Scientist: The target is the flagellar export chaperone FliS from Armatimonas sp.

Target sequence: MVGSYARSQYQEMQVQTTPERLVVMLYDGAIFALERALGAMRQGDIKLQAASITKAEEIICHLMGTLNMSAGPIAYDLDKIYRGCLVSLLTAHTYDDISGVQEVAGALSNLREGWAEAERKLAIERLNPTASLVGASA

Starting minibinder: ESLLLEAYRAYRKTGGDPEAAEQLKAAMRILLKAQFGDASDEKLAEVLDDWTDEQFAKVMMGLFPDEVEEDLKQ

Modelled complex:
Amino acid sequence: MVGSYARSQYQEMQVQTTPERLVVMLYDGAIFALERALGAMRQGDIKLQAASITKAEEIICHLMGTLNMSAGPIAYDLDKIYRGCLVSLLTAHTYDDISGVQEVAGALSNLREGWAEAERKLAIERLNPTASLVGASA
Amino acid sequence: ESLLLEAYRAYRKTGGDPEAAEQLKAAMRILLKAQFGDASDEKLAEVLDDWTDEQFAKVMMGLFPDEVEEDLKQ
């Protein structure tokens, strides 16, 4: 119990780990894992390939499971992408399909750019008066 | 098929007609809320007001890579 309260307060004080920033960080983690998987596949490193694809799948499952489907029907477009990514990664691991992994990494990279731009602006909005004044004092 | 893809195609076809731009931004706000959660409509609208065609295209390329890539060649 004490550890849970301390961690919650610590997170609020340390880094403003907003939902938007967490999404970008998860995308970066998945993309990194997929790039590692591609390298492993090219080298024939089956163990690293499996571990790397599993890591990416875990992150994608998390992103998919946290979707707010009540936002509207367009949330379904994201759900379909994540499900398609998981199918592609399963196929790629089973049949050594490098192009499938590349397509997933590409799609996530493109979405990441949009999320990151939105996150950047939302973060600035939260800290705008204080963050700007602190920077200007230098 | 996809309301977001339809909105994007209308936006491109009309050269950014105000109604098409508003529909695309409204659709994009739903997309952002779906993944981000609690972000307010007002803040998301402010974010999207200054998005460029390239920024919209990147998100659309991530969601509909074959459809968007084909559209962009035209």

Colleague: However plausible they look, all the structures and binding effects here are computed, not measured.

Scientist: Take Q35W+L63K. Binder Q35, in helix 2, lies against target V23, L67, Y82 and W115 and hydrogen-bonds to T66, Y82 and the target's L63 backbone. The binder's own L63, in helix 4, rests on target L78, I81 and L111. How would you characterise the outcome?

Colleague: Predicted binding is severely impaired. The binder adopts another pose, with W35 on target E57, C61, L86 and L90, and K63 grazing T54. The original site probably cannot take the bulky ring, the charge among hydrophobic residues, or both.

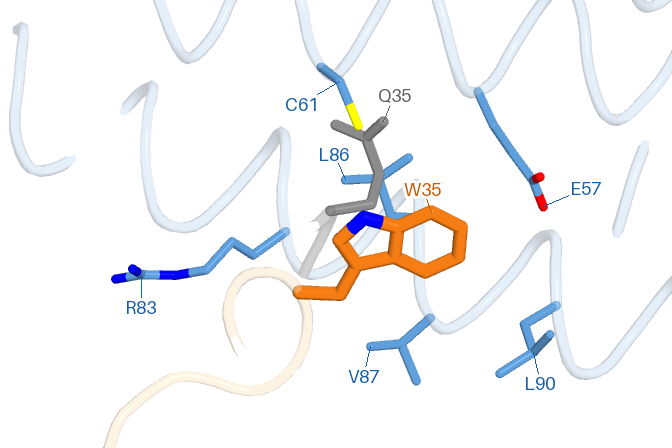
Q35W near target E57, C61, L86 and L90, with the old binder laid onto the new pose; in close-ups, old side chains are gray, new ones orange and target residues blue. Only one of the repeated predictions is pictured each time, with dashes for its possible hydrogen bonds; the text goes by what most predictions agree on, which may be fewer bonds.

Scientist: Next is L32I+F36M+V59T+L63F. Binder L32 touches target W115 and A118, loop residue F36 covers those plus E20, V23 and L122, and V59 skims N110, L111 and G114. L63 is as before. Upgrade or downgrade?

Colleague: A predicted downgrade. I32 loses target A118, M36 loses A118 and L122, and T59 still only skims. F63 adds target D77, while binder F64 lets go of it. Thinner coverage around A118 may contribute, though no change is isolated.

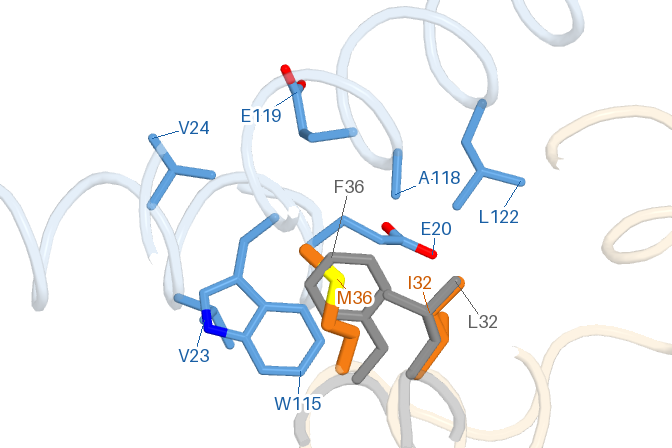
F36M and L32I beside target V23, W115, A118 and L122.

Scientist: Would ordering F36W alone, enlarging the ring that spans target V23 to L122, give me a better binder?

Colleague: No, a worse one is predicted. W36 keeps those neighbours and adds target E119, but binder L31 loses W115. The larger ring may disturb the packing nearby.

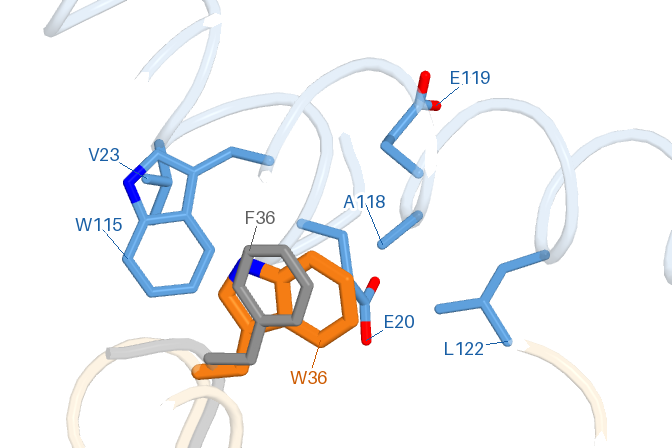
F36W among target E20, V23, W115, E119 and L122.

Scientist: In T14S+K43E, binder T14 in helix 1 has no stable target contact, while K43 in helix 3 forms a salt bridge with target E125. Does this cost us anything?

Colleague: No, it gains predicted binding and becomes the baseline. E43 pairs with target R126 and leans on L122, and binder K33 picks up target A71. With opposite charges side by side, the target offers a partner for either sign, and the acid may fit better. S14 stays out of contact, but its share is untested.

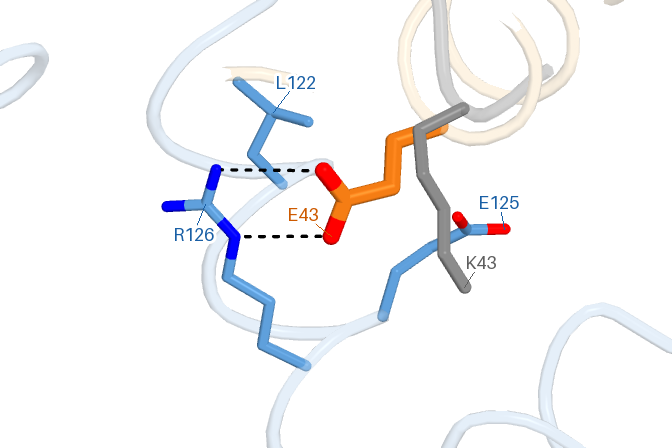
K43E near target L122, E125 and R126.

Scientist: Binder V47, in helix 3, nestles against target A118, K121 and L122. How does V47Y stack up against the baseline?

Colleague: Far behind in the predictions, with no reliable placement of the binder. The helices probably lie too close here to admit a tyrosine ring.

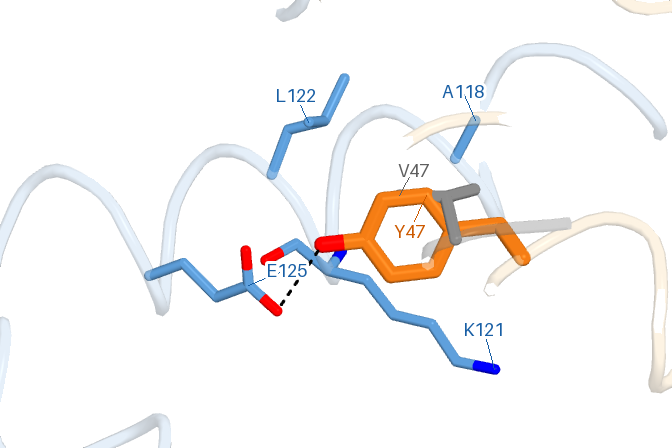
V47Y with target A118, K121, L122 and E125.

Scientist: Binder E46, on the same helix, presses against target E125, acid beside acid. Characterise E46D.

Colleague: Predicted binding is essentially unchanged, so we keep the baseline. D46 no longer presses on E125, and binder Q55 loses its hydrogen bond to target E117. The negative charges remain close, so shortening presumably leaves the repulsion unresolved.

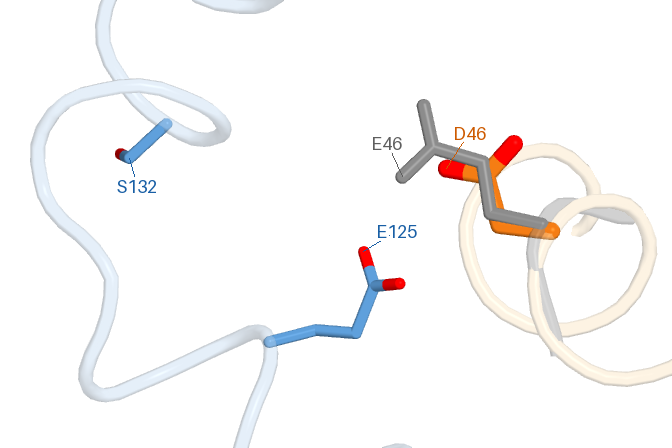
E46D near target E125 and S132.

Scientist: Binder F64, in the loop after helix 4, rests on target D77. Is F64A an upgrade or a downgrade?

Colleague: A steep predicted downgrade. A64 holds no lasting contact and binder L63 loses target L78, although binder M61 gains target N110. The ring may brace this end of the binder, and so matter more than its modest contact suggests.

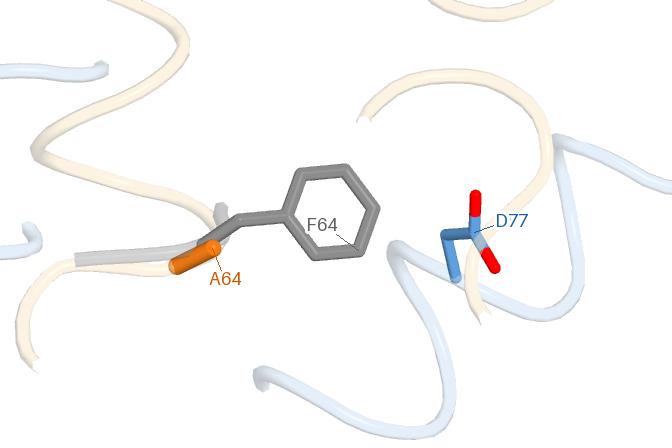
F64A beside target D77.

Scientist: Consider K33D+W51N. Binder K33, in helix 2, touches target A71, and loop residue W51 lies over target G114 and E117. Would ordering it get me a better binder?

Colleague: No, a much worse one is expected, and no dependable pose emerges. Glycine leaves room for a broad ring, which asparagine probably cannot fill, but the new acid at 33 could also be responsible.

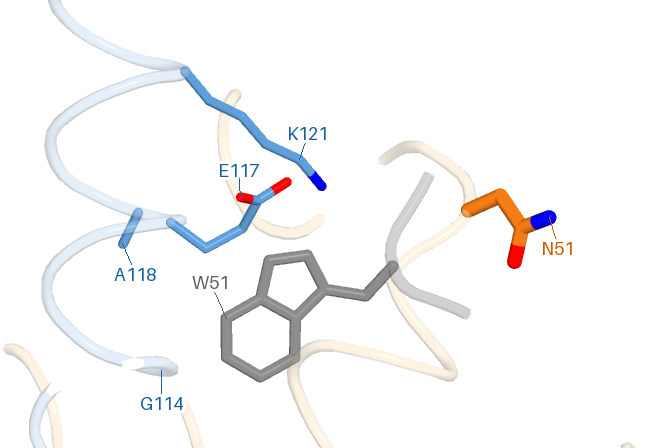
W51N with target G114, E117, A118 and K121.

Scientist: F36I+L44K replaces the binder's ring over target V23, W115, A118 and L122, along with a helix 3 leucine that just brushes L122. Is there a cost?

Colleague: Yes, much predicted binding is lost. I36 keeps only target E20, V23 and W115, and K44 makes no regular contact. Binder M61 gains target N110, but binder L3 leaves target I74 and the E43 bridge to target R126 breaks. Isoleucine may lack the reach, or lysine may unsettle helix 3.

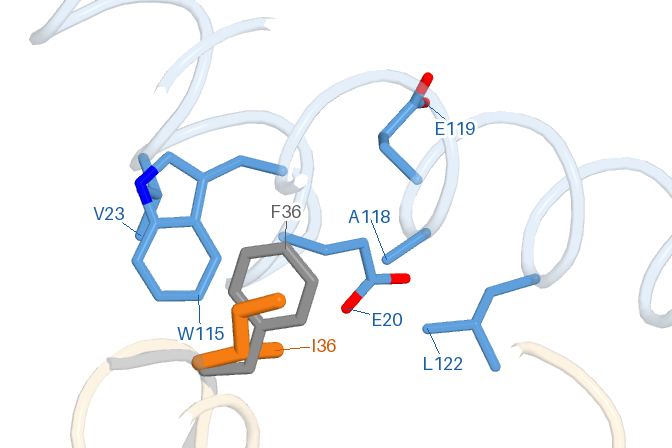
F36I facing target V23, W115, A118 and L122.

Scientist: F36L+V47M+Q55T+L63V alters that ring again, plus binder V47 on target A118, K121 and L122, Q55 hydrogen-bonded to target E117, and L63 on target L78 and L111. How does it compare with the baseline?

Colleague: It is predicted to fall far behind. L36 and M47 both miss target L122, T55 gives up the hydrogen bond, and V63 trades L78 for D77. The bridge to target R126 goes too. Several weakened contacts probably add up.

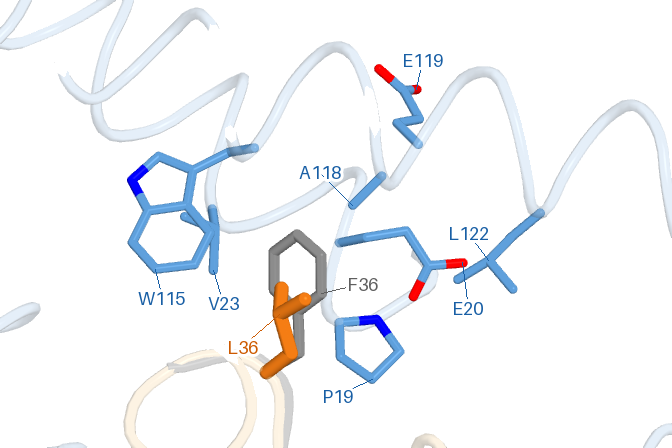
F36L near target E20, V23, W115 and L122.

Scientist: Binder A45, in helix 3, has no persistent contact, and E46 sits against target E125. What is the outcome of A45D+E46D?

Colleague: Computed binding is about the same, and the baseline stays. D45 finds no partner and D46 remains near E125's like charge. Position 45 seems to tolerate an acid because it lies outside the interface.

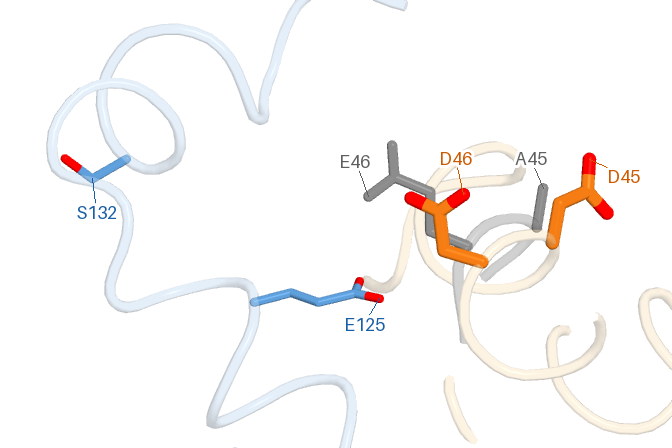
E46D and A45D with target E125 and S132.

Scientist: In helix 2, binder I30 covers target A71, G72 and I74, and L31 meets I74, L78 and W115. Is I30K+L31V an upgrade or a downgrade?

Colleague: A downgrade, by the predictions. K30 only grazes A71 and I74, V31 falls short of L78, and binder L3 loses I74. This nonpolar patch probably suits full-length hydrophobic side chains better than a charge or a shorter branch.

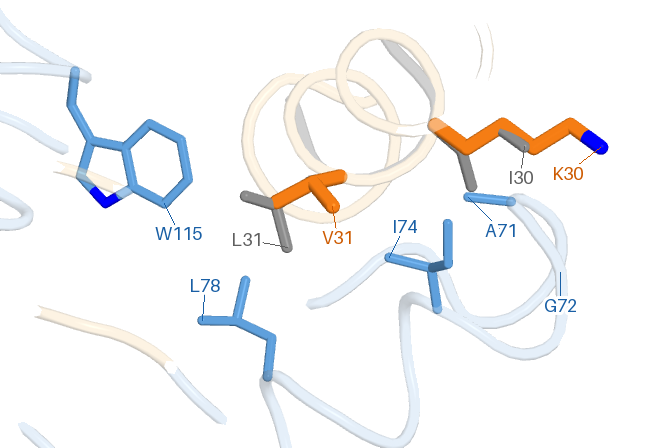
L31V and I30K beside target A71, G72, I74, L78 and W115.

Scientist: Binder D38, in the loop after helix 2, hardly reaches target P19. Would ordering D38Q give me a better binder?

Colleague: Yes, a better one is predicted, and it becomes the baseline. Q38 settles against P19, and binder M61 contacts target N110. A longer, neutral side chain plausibly suits the proline ring, and it also removes a charge from the vicinity of target E20.

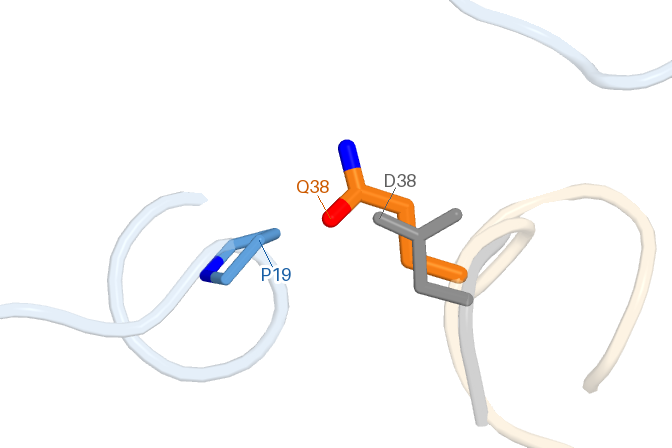
D38Q next to target P19.

Scientist: Now F36V+E43K+V59A+G62K. Binder F36 covers the target patch around V23, W115 and L122, and E43 pairs with target R126. In helix 4, V59 and G62 lightly touch target N110 and L111. Does this step cost us binding?

Colleague: Yes, the predicted loss is large, with no trustworthy pose to inspect. Shrinking the ring and forcing lysine into a glycine's space are both suspects. Lysine at 43 held a pose in the starting design, so it is unlikely to explain this alone.

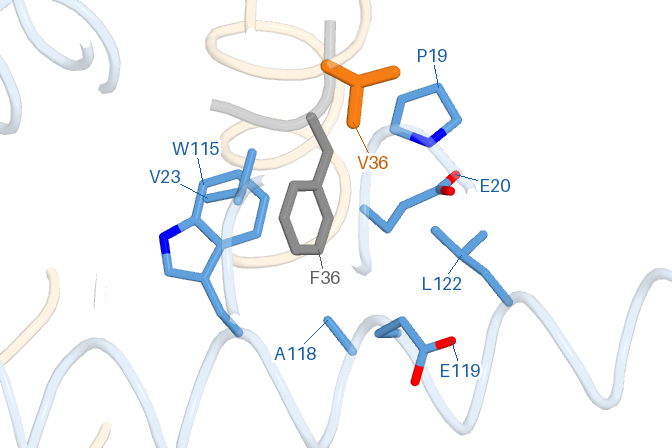
F36V with target E20, V23, W115, A118 and L122.

Scientist: Then Q35L+E46Q+Q55I+K58Y. Binder Q35 has its hydrogen bonds to target L63, T66 and Y82, E46 is near target E125, Q55 hydrogen-bonds to target E117, and K58 lies on target E113. Where does it stand against the baseline?

Colleague: Ahead in predicted binding, so all four changes carry forward. L35 sheds the hydrogen bonds but stays on target V23, L78 and W115. Q46 removes the like-charge pairing, I55 rests on E117, and Y58 spans N110 and E113. Binder V59 gains target W115, while F36 loses E119 and L122. Hydrophobic packing and reduced repulsion may outweigh the lost bonds, but no single change can take the credit.

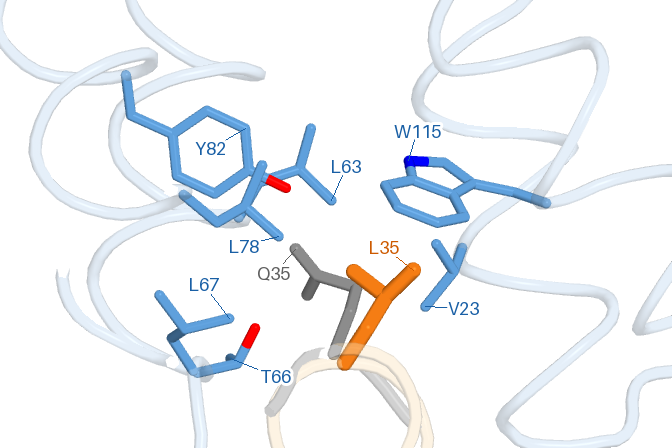
Q35L among target V23, T66, L78, Y82 and W115.

Scientist: Binder L31 touches target I74 and W115, K33 touches A71, E43 bridges to R126, and L63 sits on L78 and L111. Characterise L31M+K33I+E43R+L63P.

Colleague: Predicted binding is badly impaired, and the pose is uncertain. Proline could distort helix 4, and arginine puts a positive charge where the partner was target R126. Both explanations are inferences.

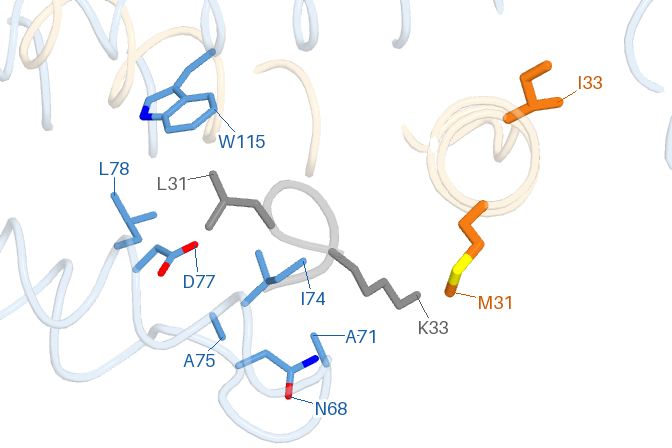
L31M and K33I near target A71, I74, L78 and W115, with the variant laid onto the earlier design's pose.

Scientist: In A27G+A34Q+E43D+Y58H, binder A27 brushes target I74, and A34 touches target A75 and shares a backbone hydrogen bond with N68. E43 meets target L122 and R126, and Y58 covers target N110 and E113. Upgrade or downgrade?

Colleague: A predicted downgrade. Q34 adds target L67 and H58 hydrogen-bonds to N110, but D43 loses the salt bridge. G27 still brushes I74, while binder L3 and L4 leave it and I30 leaves A71. The shorter acid and a glycine loosening helix 2 may outweigh the new contacts.

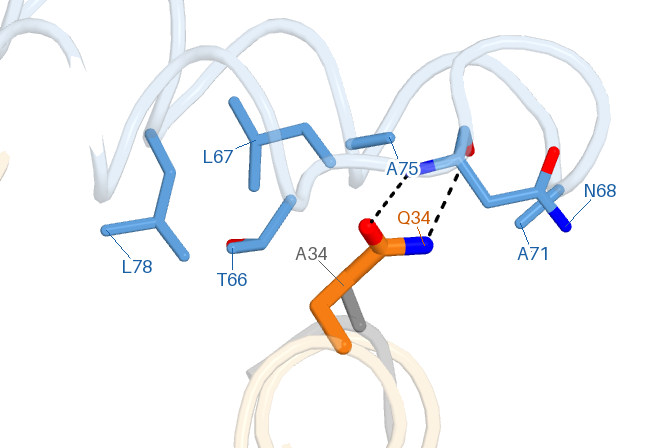
A34Q beside target L67, N68 and A75.

Scientist: Which design comes out best overall?

Colleague: The one carrying T14S+Q35L+D38Q+K43E+E46Q+Q55I+K58Y. It is predicted to bind far better than the start, with a confidently modelled interface.

Its sequence: ESLLLEAYRAYRKSGGDPEAAEQLKAAMRILLKALFGQASDEELAQVLDDWTDEIFAYVMMGLFPDEVEEDLKQ

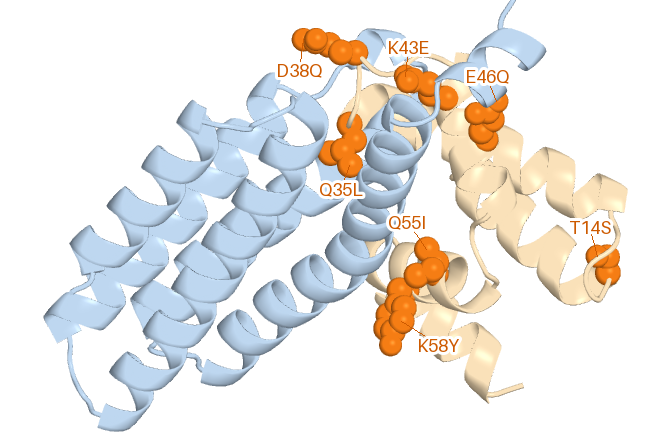
The final complex, with the target pale blue, the binder pale orange and side chains that differ from the start as orange spheres.

Scientist: So what does this target want from a binder?

Colleague: The predictions favor broad hydrophobic coverage with closely matched sizes. Binder L3, L4, I30 and L31 gather around target I74, while L31, L32, L35, F36 and V59 surround target W115. Binder L63 covers target L78 and L111. Phenylalanine is favored at binder positions 36 and 64, and compact valine at 47. W51 over target G114 also looks worth keeping, though it is only changed in combination.

Around the edges, the predictions favor neutral glutamine at binder 38 and, with less certain individual credit, glutamate at 43 reaching target R126, an uncharged residue at 46, isoleucine at 55 and tyrosine at 58. The best design also retains a backbone hydrogen bond from binder A34 to target N68 and a salt bridge from binder D50 to target K121.

They argue against oversized rings at binder 36 and 47 and against stripping the ring from 64. Combined changes also caution against tryptophan at 35, smaller side chains at 36, lysine at 30 or 63, and proline in helix 4.